The surface that this antibody Fv covered on its target, a type II toxin-antitoxin HicA family toxin from Pseudomonadota, comprised one face of a helix and the strand and loops beside it. Small and branched hydrophobic side chains lay there among polar and charged ones.

Target sequence: MRYYLSTGKQDKNITAMRNNPRDWRIEQLESVAAHAGLKVRKNGGSLVVIQRDGCPLEVCVPARKPIKAVYVLQLLALIDWSPD

Starting design: VH: EVQLQESGPSLVKPSQTLSLTCSVTGDSVSRNIWSWIRKFPGNKLEYMGYIDYNDDTEYHPSLKSRISITRDTSKNQYYLQLNSVTTEDTATYYCARYPLEYWGQGTSVTVSS VL: DIVLTQSPATLSVTPGDSVSLSCRASQSISAWLHWYQQKSHESPRLLIKYASTLMSGIPSRFSGSGSGTDFTLSINSVETEDFGMYFCQQGKPVLLTFGGGTKLEIK

The two are predicted to dock like this:
Amino acid sequence: MRYYLSTGKQDKNITAMRNNPRDWRIEQLESVAAHAGLKVRKNGGSLVVIQRDGCPLEVCVPARKPIKAVYVLQLLALIDWSPD
Amino acid sequence: EVQLQESGPSLVKPSQTLSLTCSVTGDSVSRNIWSWIRKFPGNKLEYMGYIDYNDDTEYHPSLKSRISITRDTSKNQYYLQLNSVTTEDTATYYCARYPLEYWGQGTSVTVSS
Amino acid sequence: DIVLTQSPATLSVTPGDSVSLSCRASQSISAWLHWYQQKSHESPRLLIKYASTLMSGIPSRFSGSGSGTDFTLSINSVETEDFGMYFCQQGKPVLLTFGGGTKLEIK
């Protein structure tokens, strides 16, 4: 449990994504990722790439809507990942 | 303890529709993403497709013209329909929760005259 | 389409041997690679997710490694209950795919 709540909106969004990963916008995924300390890269293509230091997983989200639920599930897996 | 159980016919004639049911306990089909997979003779696995939270589906391109995945949340079940089957659709069919940690026991389906 | 190529197709070993099973992806899947064991008349059992994360209840003699396109499942000192089919599966959205499998059999 974090003691500061300056980003409490993103914690609520993470909880909401776990309950229903549908109907999220790419900007919301980017904000959640940044809040979780993940690196977000938007190279000049149609993909947003999200990764975590020390984690071999890389999430590649097509920037086009709609954001399919399977990509939100991948983001949650990256947020939940920990080194063994 | 998510549990999945396939049910349906074990023998289907060519050109008919194969219809299978997956009964789910320990989770709700209104949540999560629910998949169908089949294993051919010779141990080849094929991911057939899924249905998600809002009844959106994604299907293997080779099946897209013949496959339908649906659900009934009141029964906590989801379904596979595969139209116009041939002997090449003979396989063991599995239901599973995406991304495939929990599987049913599988049901063997033979397509034969 | 992401194609997974498993080798060898069959691996014949004596219990106590250590073995490595290969899975190669046709394009990078980072570490979205999972390993399954399937014994006769059973459903697949998830052994390892994310290339290297051992699932709860799986013996520590199983391990996984790799990222990108080349992945390995290792079994240190094969036991008699380990014989069966092993499949890799890529988990990169949207549609998942499986490798052709490696049969681990007693010599």

The structures were predicted and the binding outcomes calculated from their interfaces, so nothing here was measured. Numbering is sequential along each chain. Binder residues are marked heavy or light, and unmarked residues belong to the target. Each trial altered the parent sequence, the best design up to that point, and only a mutation that improved on it was carried forward.

The first trial changed light Pro93 to Tyr in CDR-L3, where the proline rested against Val70, Tyr71 and Gln74 of the helix. Predicted binding was about the same. The tyrosine found no lasting contact and light Val94 left Lys68, but the light Lys92 backbone gained a hydrogen bond to Gln74 and heavy Tyr98 reached Leu73. These gains and losses may have cancelled.

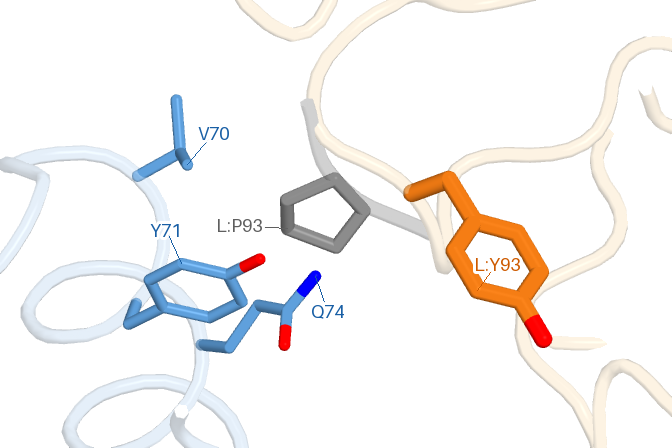
Light Pro93 (gray) to Tyr (orange), with target Val70, Tyr71 and Gln74 in blue. Only one of the repeated predictions is pictured each time, with dashes for its possible hydrogen bonds; only those that persist from model to model count as bonds in the text.

Light Ser30 to Asp replaced a CDR-L1 residue that touched Glu58 and hydrogen bonded to its backbone. Predicted binding was weaker. The hydrogen bond disappeared and the new carboxylate sat near that of Glu58, so an attraction had probably been traded for a repulsion.

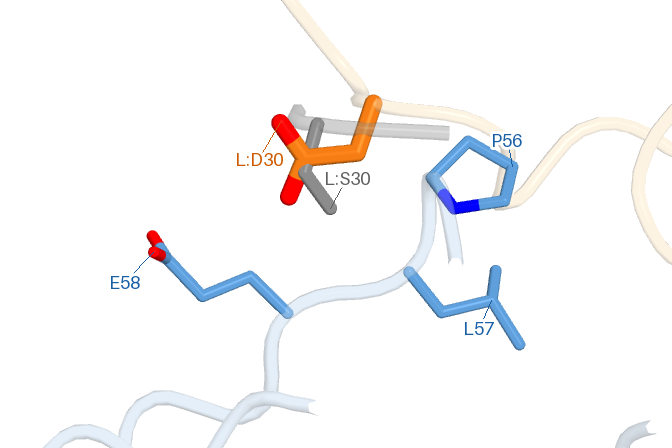
Light Ser30 to Asp, beside Pro56, Leu57 and Glu58.

In CDR-L2, light Thr53 to Lys altered a position with no consistent target contact. The result was stronger predicted binding, and the mutation was kept. The lysine lay against Trp81, hydrogen bonded to the Ser82 backbone and formed a salt bridge with Asp84. Its length and charge apparently let it engage an acidic tail beyond the reach of threonine.

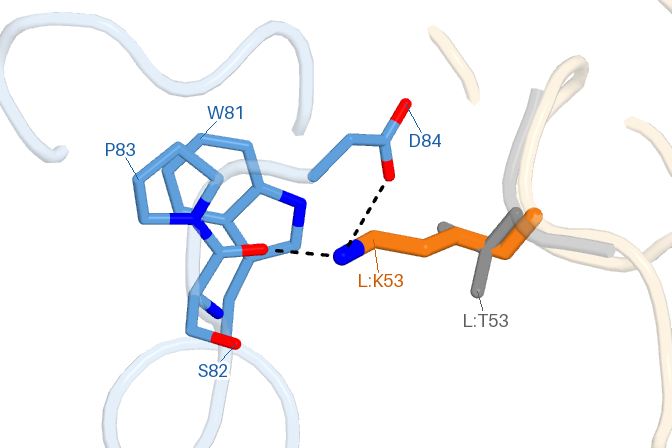
Light Thr53 to Lys, with Trp81, Ser82, Pro83 and Asp84.

Light Val94 to Pro changed a CDR-L3 side chain that leaned on Lys68 and Tyr71. Predicted binding held steady. Proline only grazed these residues and Val70, which suggested that close packing here was not essential.

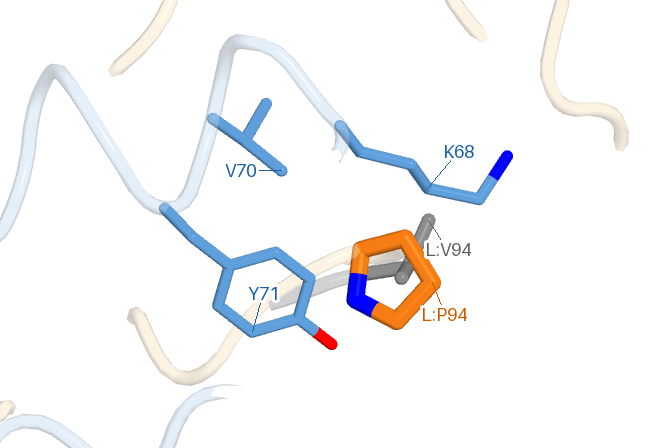
Light Val94 to Pro, near Lys68, Val70 and Tyr71.

Light Pro93 to Gly removed the ring that met Val70, Tyr71 and Gln74. Predicted binding became stronger, and glycine joined the parent sequence. As with tyrosine, the position lost its own contacts while the light Lys92 backbone bonded to Gln74 and heavy Tyr98 met Leu73. This time, however, light Val94 kept Lys68 and added Val70. Glycine may have let the loop settle without having to accommodate a bulky side chain.

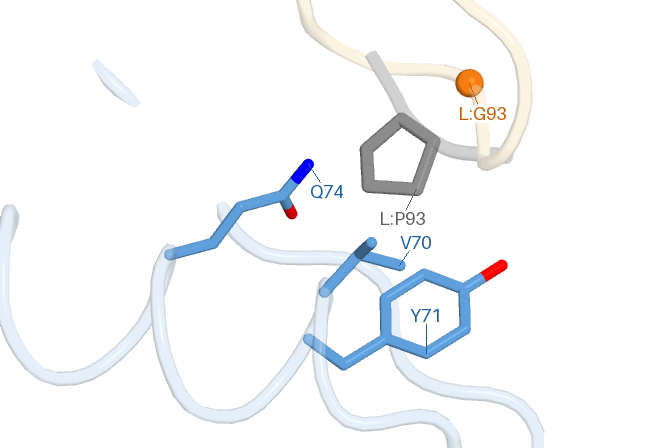
Light Pro93 to Gly, with Val70, Tyr71 and Gln74.

The next mutation was light Trp32 to His in CDR-L1. The tryptophan contacted Leu57, Gln74 and Ala77 and hydrogen bonded to the Glu58 backbone. There was little change in predicted binding. Histidine kept all of these except Ala77, so a smaller ring with a hydrogen bond donor seemed sufficient. Elsewhere, light Tyr50 gained Trp81, and heavy Asp52 and heavy Asp56 lost salt bridges to Arg22.

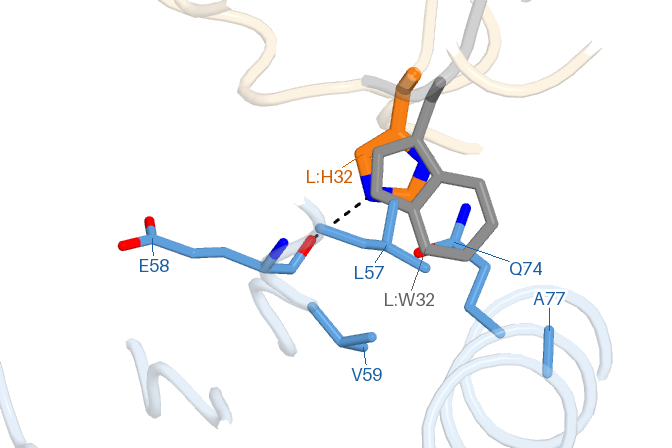
Light Trp32 to His, among Leu57, Glu58, Val59, Gln74 and Ala77.

Light Lys92 to Leu exchanged a CDR-L3 residue whose only steady contact was its backbone hydrogen bond to Gln74. Predicted binding was far weaker. That bond survived, and although heavy Asp52 and heavy Asp56 lost their bridges to Arg22, the same loss had been tolerated in the preceding trial. The contacts therefore left the drop unexplained, though the positive charge may have helped near acidic Glu58.

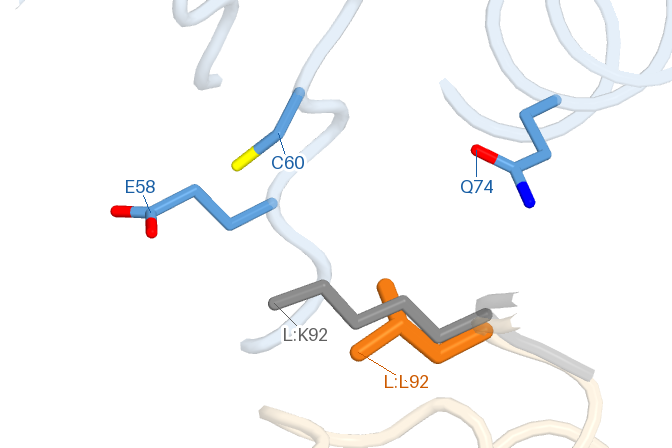
Light Lys92 to Leu, with Glu58, Cys60 and Gln74.

Light Val94 to Thr introduced a hydroxyl where valine now touched Lys68, Val70 and Tyr71. This left predicted binding essentially unchanged. Threonine met the same residues, presumably because it shares the branched shape of valine.

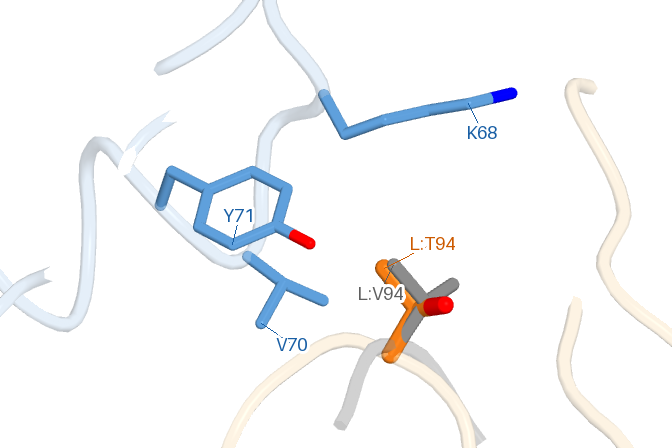
Light Val94 to Thr, beside Lys68, Val70 and Tyr71.

In CDR-H2, heavy Glu58 to Asp shortened a side chain that lay along Lys68 and formed a salt bridge with it. Predicted binding stayed level. The salt bridge persisted without the packing, suggesting that reach mattered little so long as the charges paired.

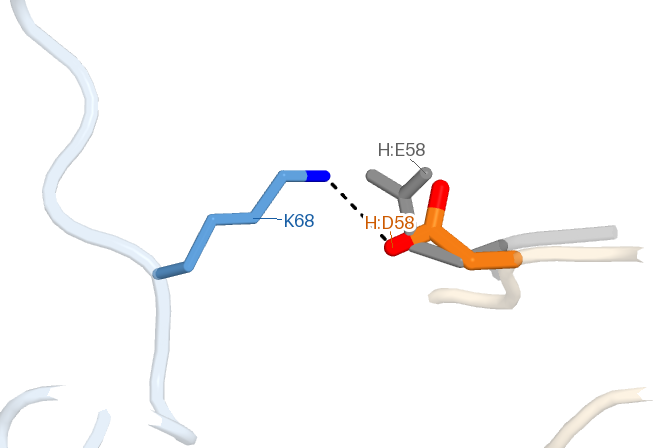
Heavy Glu58 to Asp, with Lys68.

Light Tyr50 to Met replaced a CDR-L2 ring resting on Leu57. Parent and variant were comparable in predicted binding. Methionine also covered Leu57, a hydrophobic contact that did not appear to need an aromatic ring.

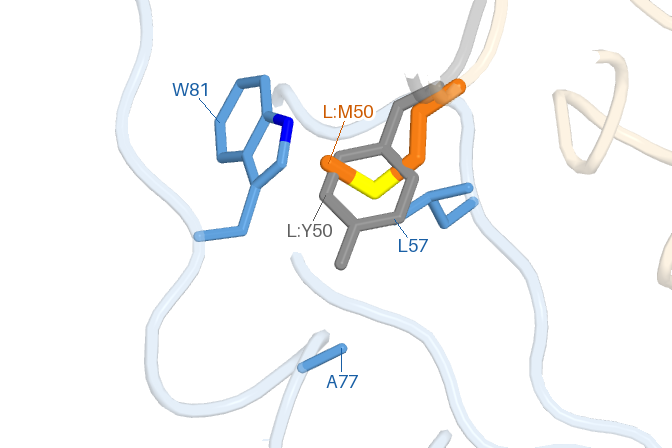
Light Tyr50 to Met, near Leu57, Ala77 and Trp81.

Light Ala31 to Met enlarged a CDR-L1 residue that sat against Pro56 and shared a hydrogen bond with it, backbone to backbone. Much weaker predicted binding followed. Methionine still touched Pro56, but the hydrogen bond was gone, as were the packing of light Ser30 against Glu58 and the heavy chain's salt bridges to Arg22. The added bulk probably kept the two backbones from approaching closely.

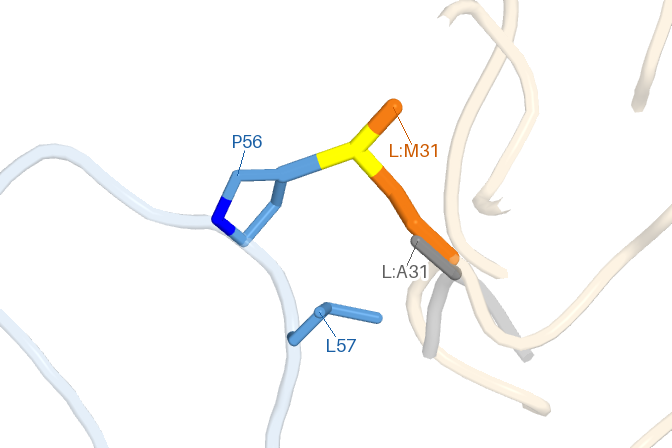
Light Ala31 to Met, with Pro56 and Leu57.

Heavy Tyr53 to Pro altered CDR-H2 where it met Asn20 and Arg22 in a target loop. Predicted binding was stronger, and this variant became the parent sequence. Proline nestled against Asn20 and Pro21. Its compact ring may have fitted that surface better or steadied the binder loop, though the contacts alone could not establish either.

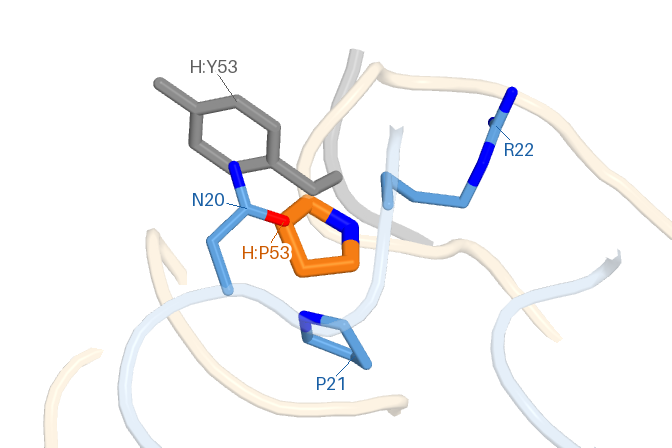
Heavy Tyr53 to Pro, beside Asn20, Pro21 and Arg22.

Light Ser30 to Arg replaced the serine that hydrogen bonded to the Glu58 backbone. The variant had weaker predicted binding. Arginine touched Glu58 and formed a salt bridge with it, but lost the bond to its backbone and approached the like charge of Arg41. Since aspartate had also lost that bond, the small neutral donor seemed to suit this site better than either charge.

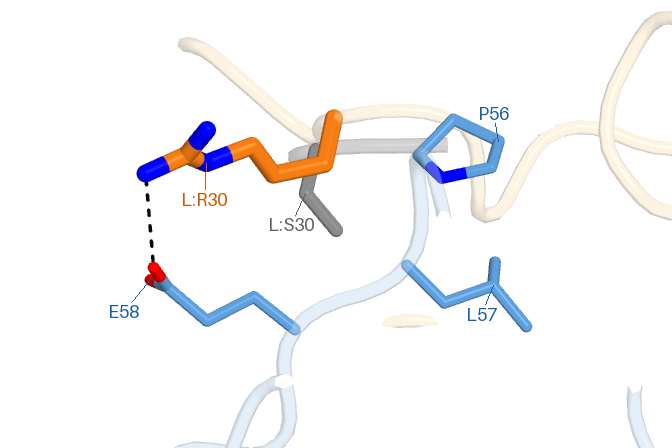
Light Ser30 to Arg, with Pro56, Leu57 and Glu58.

Light Lys92 to Arg returned to the residue whose backbone bonded to Gln74. Predicted binding scarcely moved. The bond remained, as it had with leucine, so the contrast between the two replacements pointed toward a preference for a long, positively charged side chain.

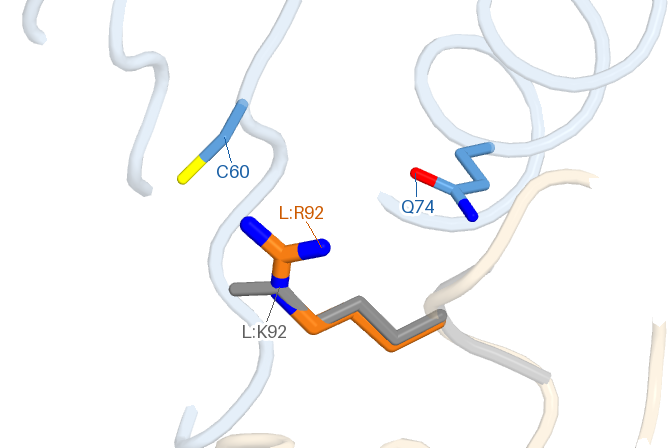
Light Lys92 to Arg, near Cys60 and Gln74.

Heavy Asn54 to Asp put a charge on a CDR-H2 residue that touched Arg22 and hydrogen bonded to Asp23. Predicted binding came out weaker. Aspartate gained a salt bridge to Arg22 but lost the hydrogen bond and faced Asp23 with a like charge. Those costs probably outweighed the new ion pair.

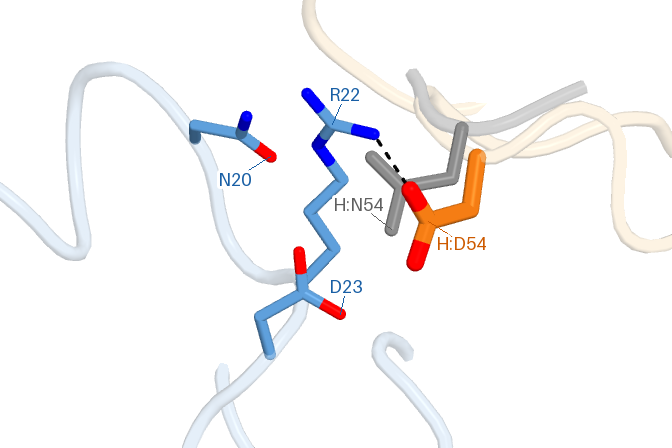
Heavy Asn54 to Asp, with Asn20, Arg22 and Asp23.

Light Lys53 to Tyr exchanged the lysine that, in this parent sequence, lay against Trp81 and Asp84 and bonded to the Ser82 backbone. The mutation made predicted binding weaker. Tyrosine merely brushed Asp84, apparently lacking the flexibility and charge with which lysine engaged the tail.

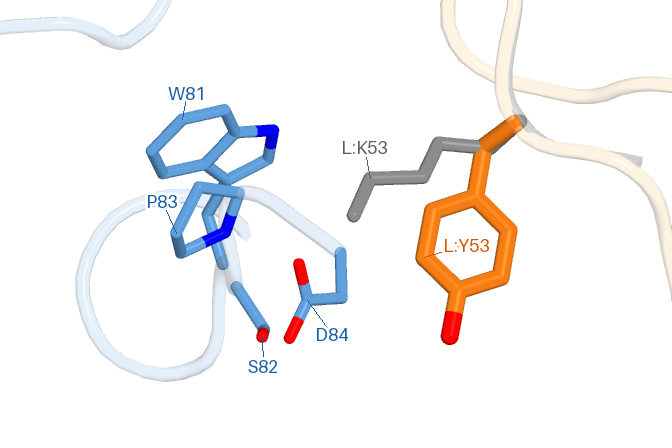
Light Lys53 to Tyr, beside Trp81, Ser82, Pro83 and Asp84.

The best design overall combined light Thr53 to Lys, light Pro93 to Gly and heavy Tyr53 to Pro. Its predicted binding was far stronger than that of the starting design, and its interface was modelled with confidence.

Final design: VH: EVQLQESGPSLVKPSQTLSLTCSVTGDSVSRNIWSWIRKFPGNKLEYMGYIDPNDDTEYHPSLKSRISITRDTSKNQYYLQLNSVTTEDTATYYCARYPLEYWGQGTSVTVSS VL: DIVLTQSPATLSVTPGDSVSLSCRASQSISAWLHWYQQKSHESPRLLIKYASKLMSGIPSRFSGSGSGTDFTLSINSVETEDFGMYFCQQGKGVLLTFGGGTKLEIK

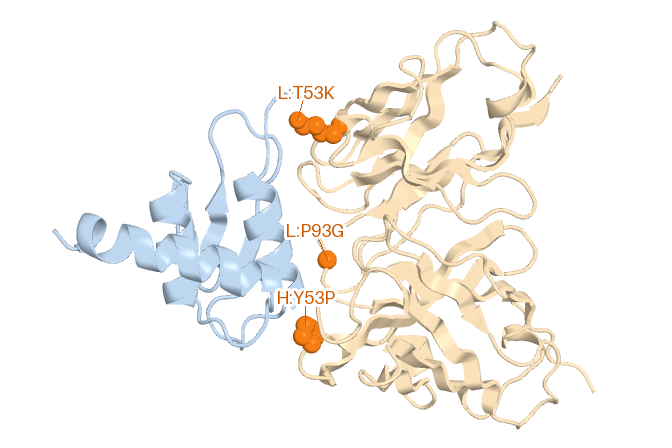
The final complex, with the target pale blue, the binder pale orange and the side chains that differ from the start as orange spheres.

Taken together, the predictions favored a binder that covered the helix and matched the polar groups around it. Heavy Ile33, heavy Tyr50 and heavy Tyr98, none of which was varied, supplied hydrophobic cover around Val70 and Leu73. The CDR-L3 backbone held Gln74, and that loop did best with glycine at light 93 and lysine or arginine at light 92. Along Pro56 to Glu58, the preferred residues were serine at light 30, a small alanine at light 31 and a hydrogen bonding ring at light 32. At the edges, the models favored lysine at light 53 for the acidic tail, with proline at heavy 53 and a neutral amide at heavy 54 for the loop bearing Arg22. Either acid at heavy 58 paired with Lys68, and light 50 and light 94 tolerated the replacements tried.

The changes to avoid, by these predictions, were bulk at light 31, leucine at light 92, tyrosine at light 53, either charge at light 30 and an acid at heavy 54. At the last two positions, even a new salt bridge did not compensate when it displaced a hydrogen bond and brought like charges together.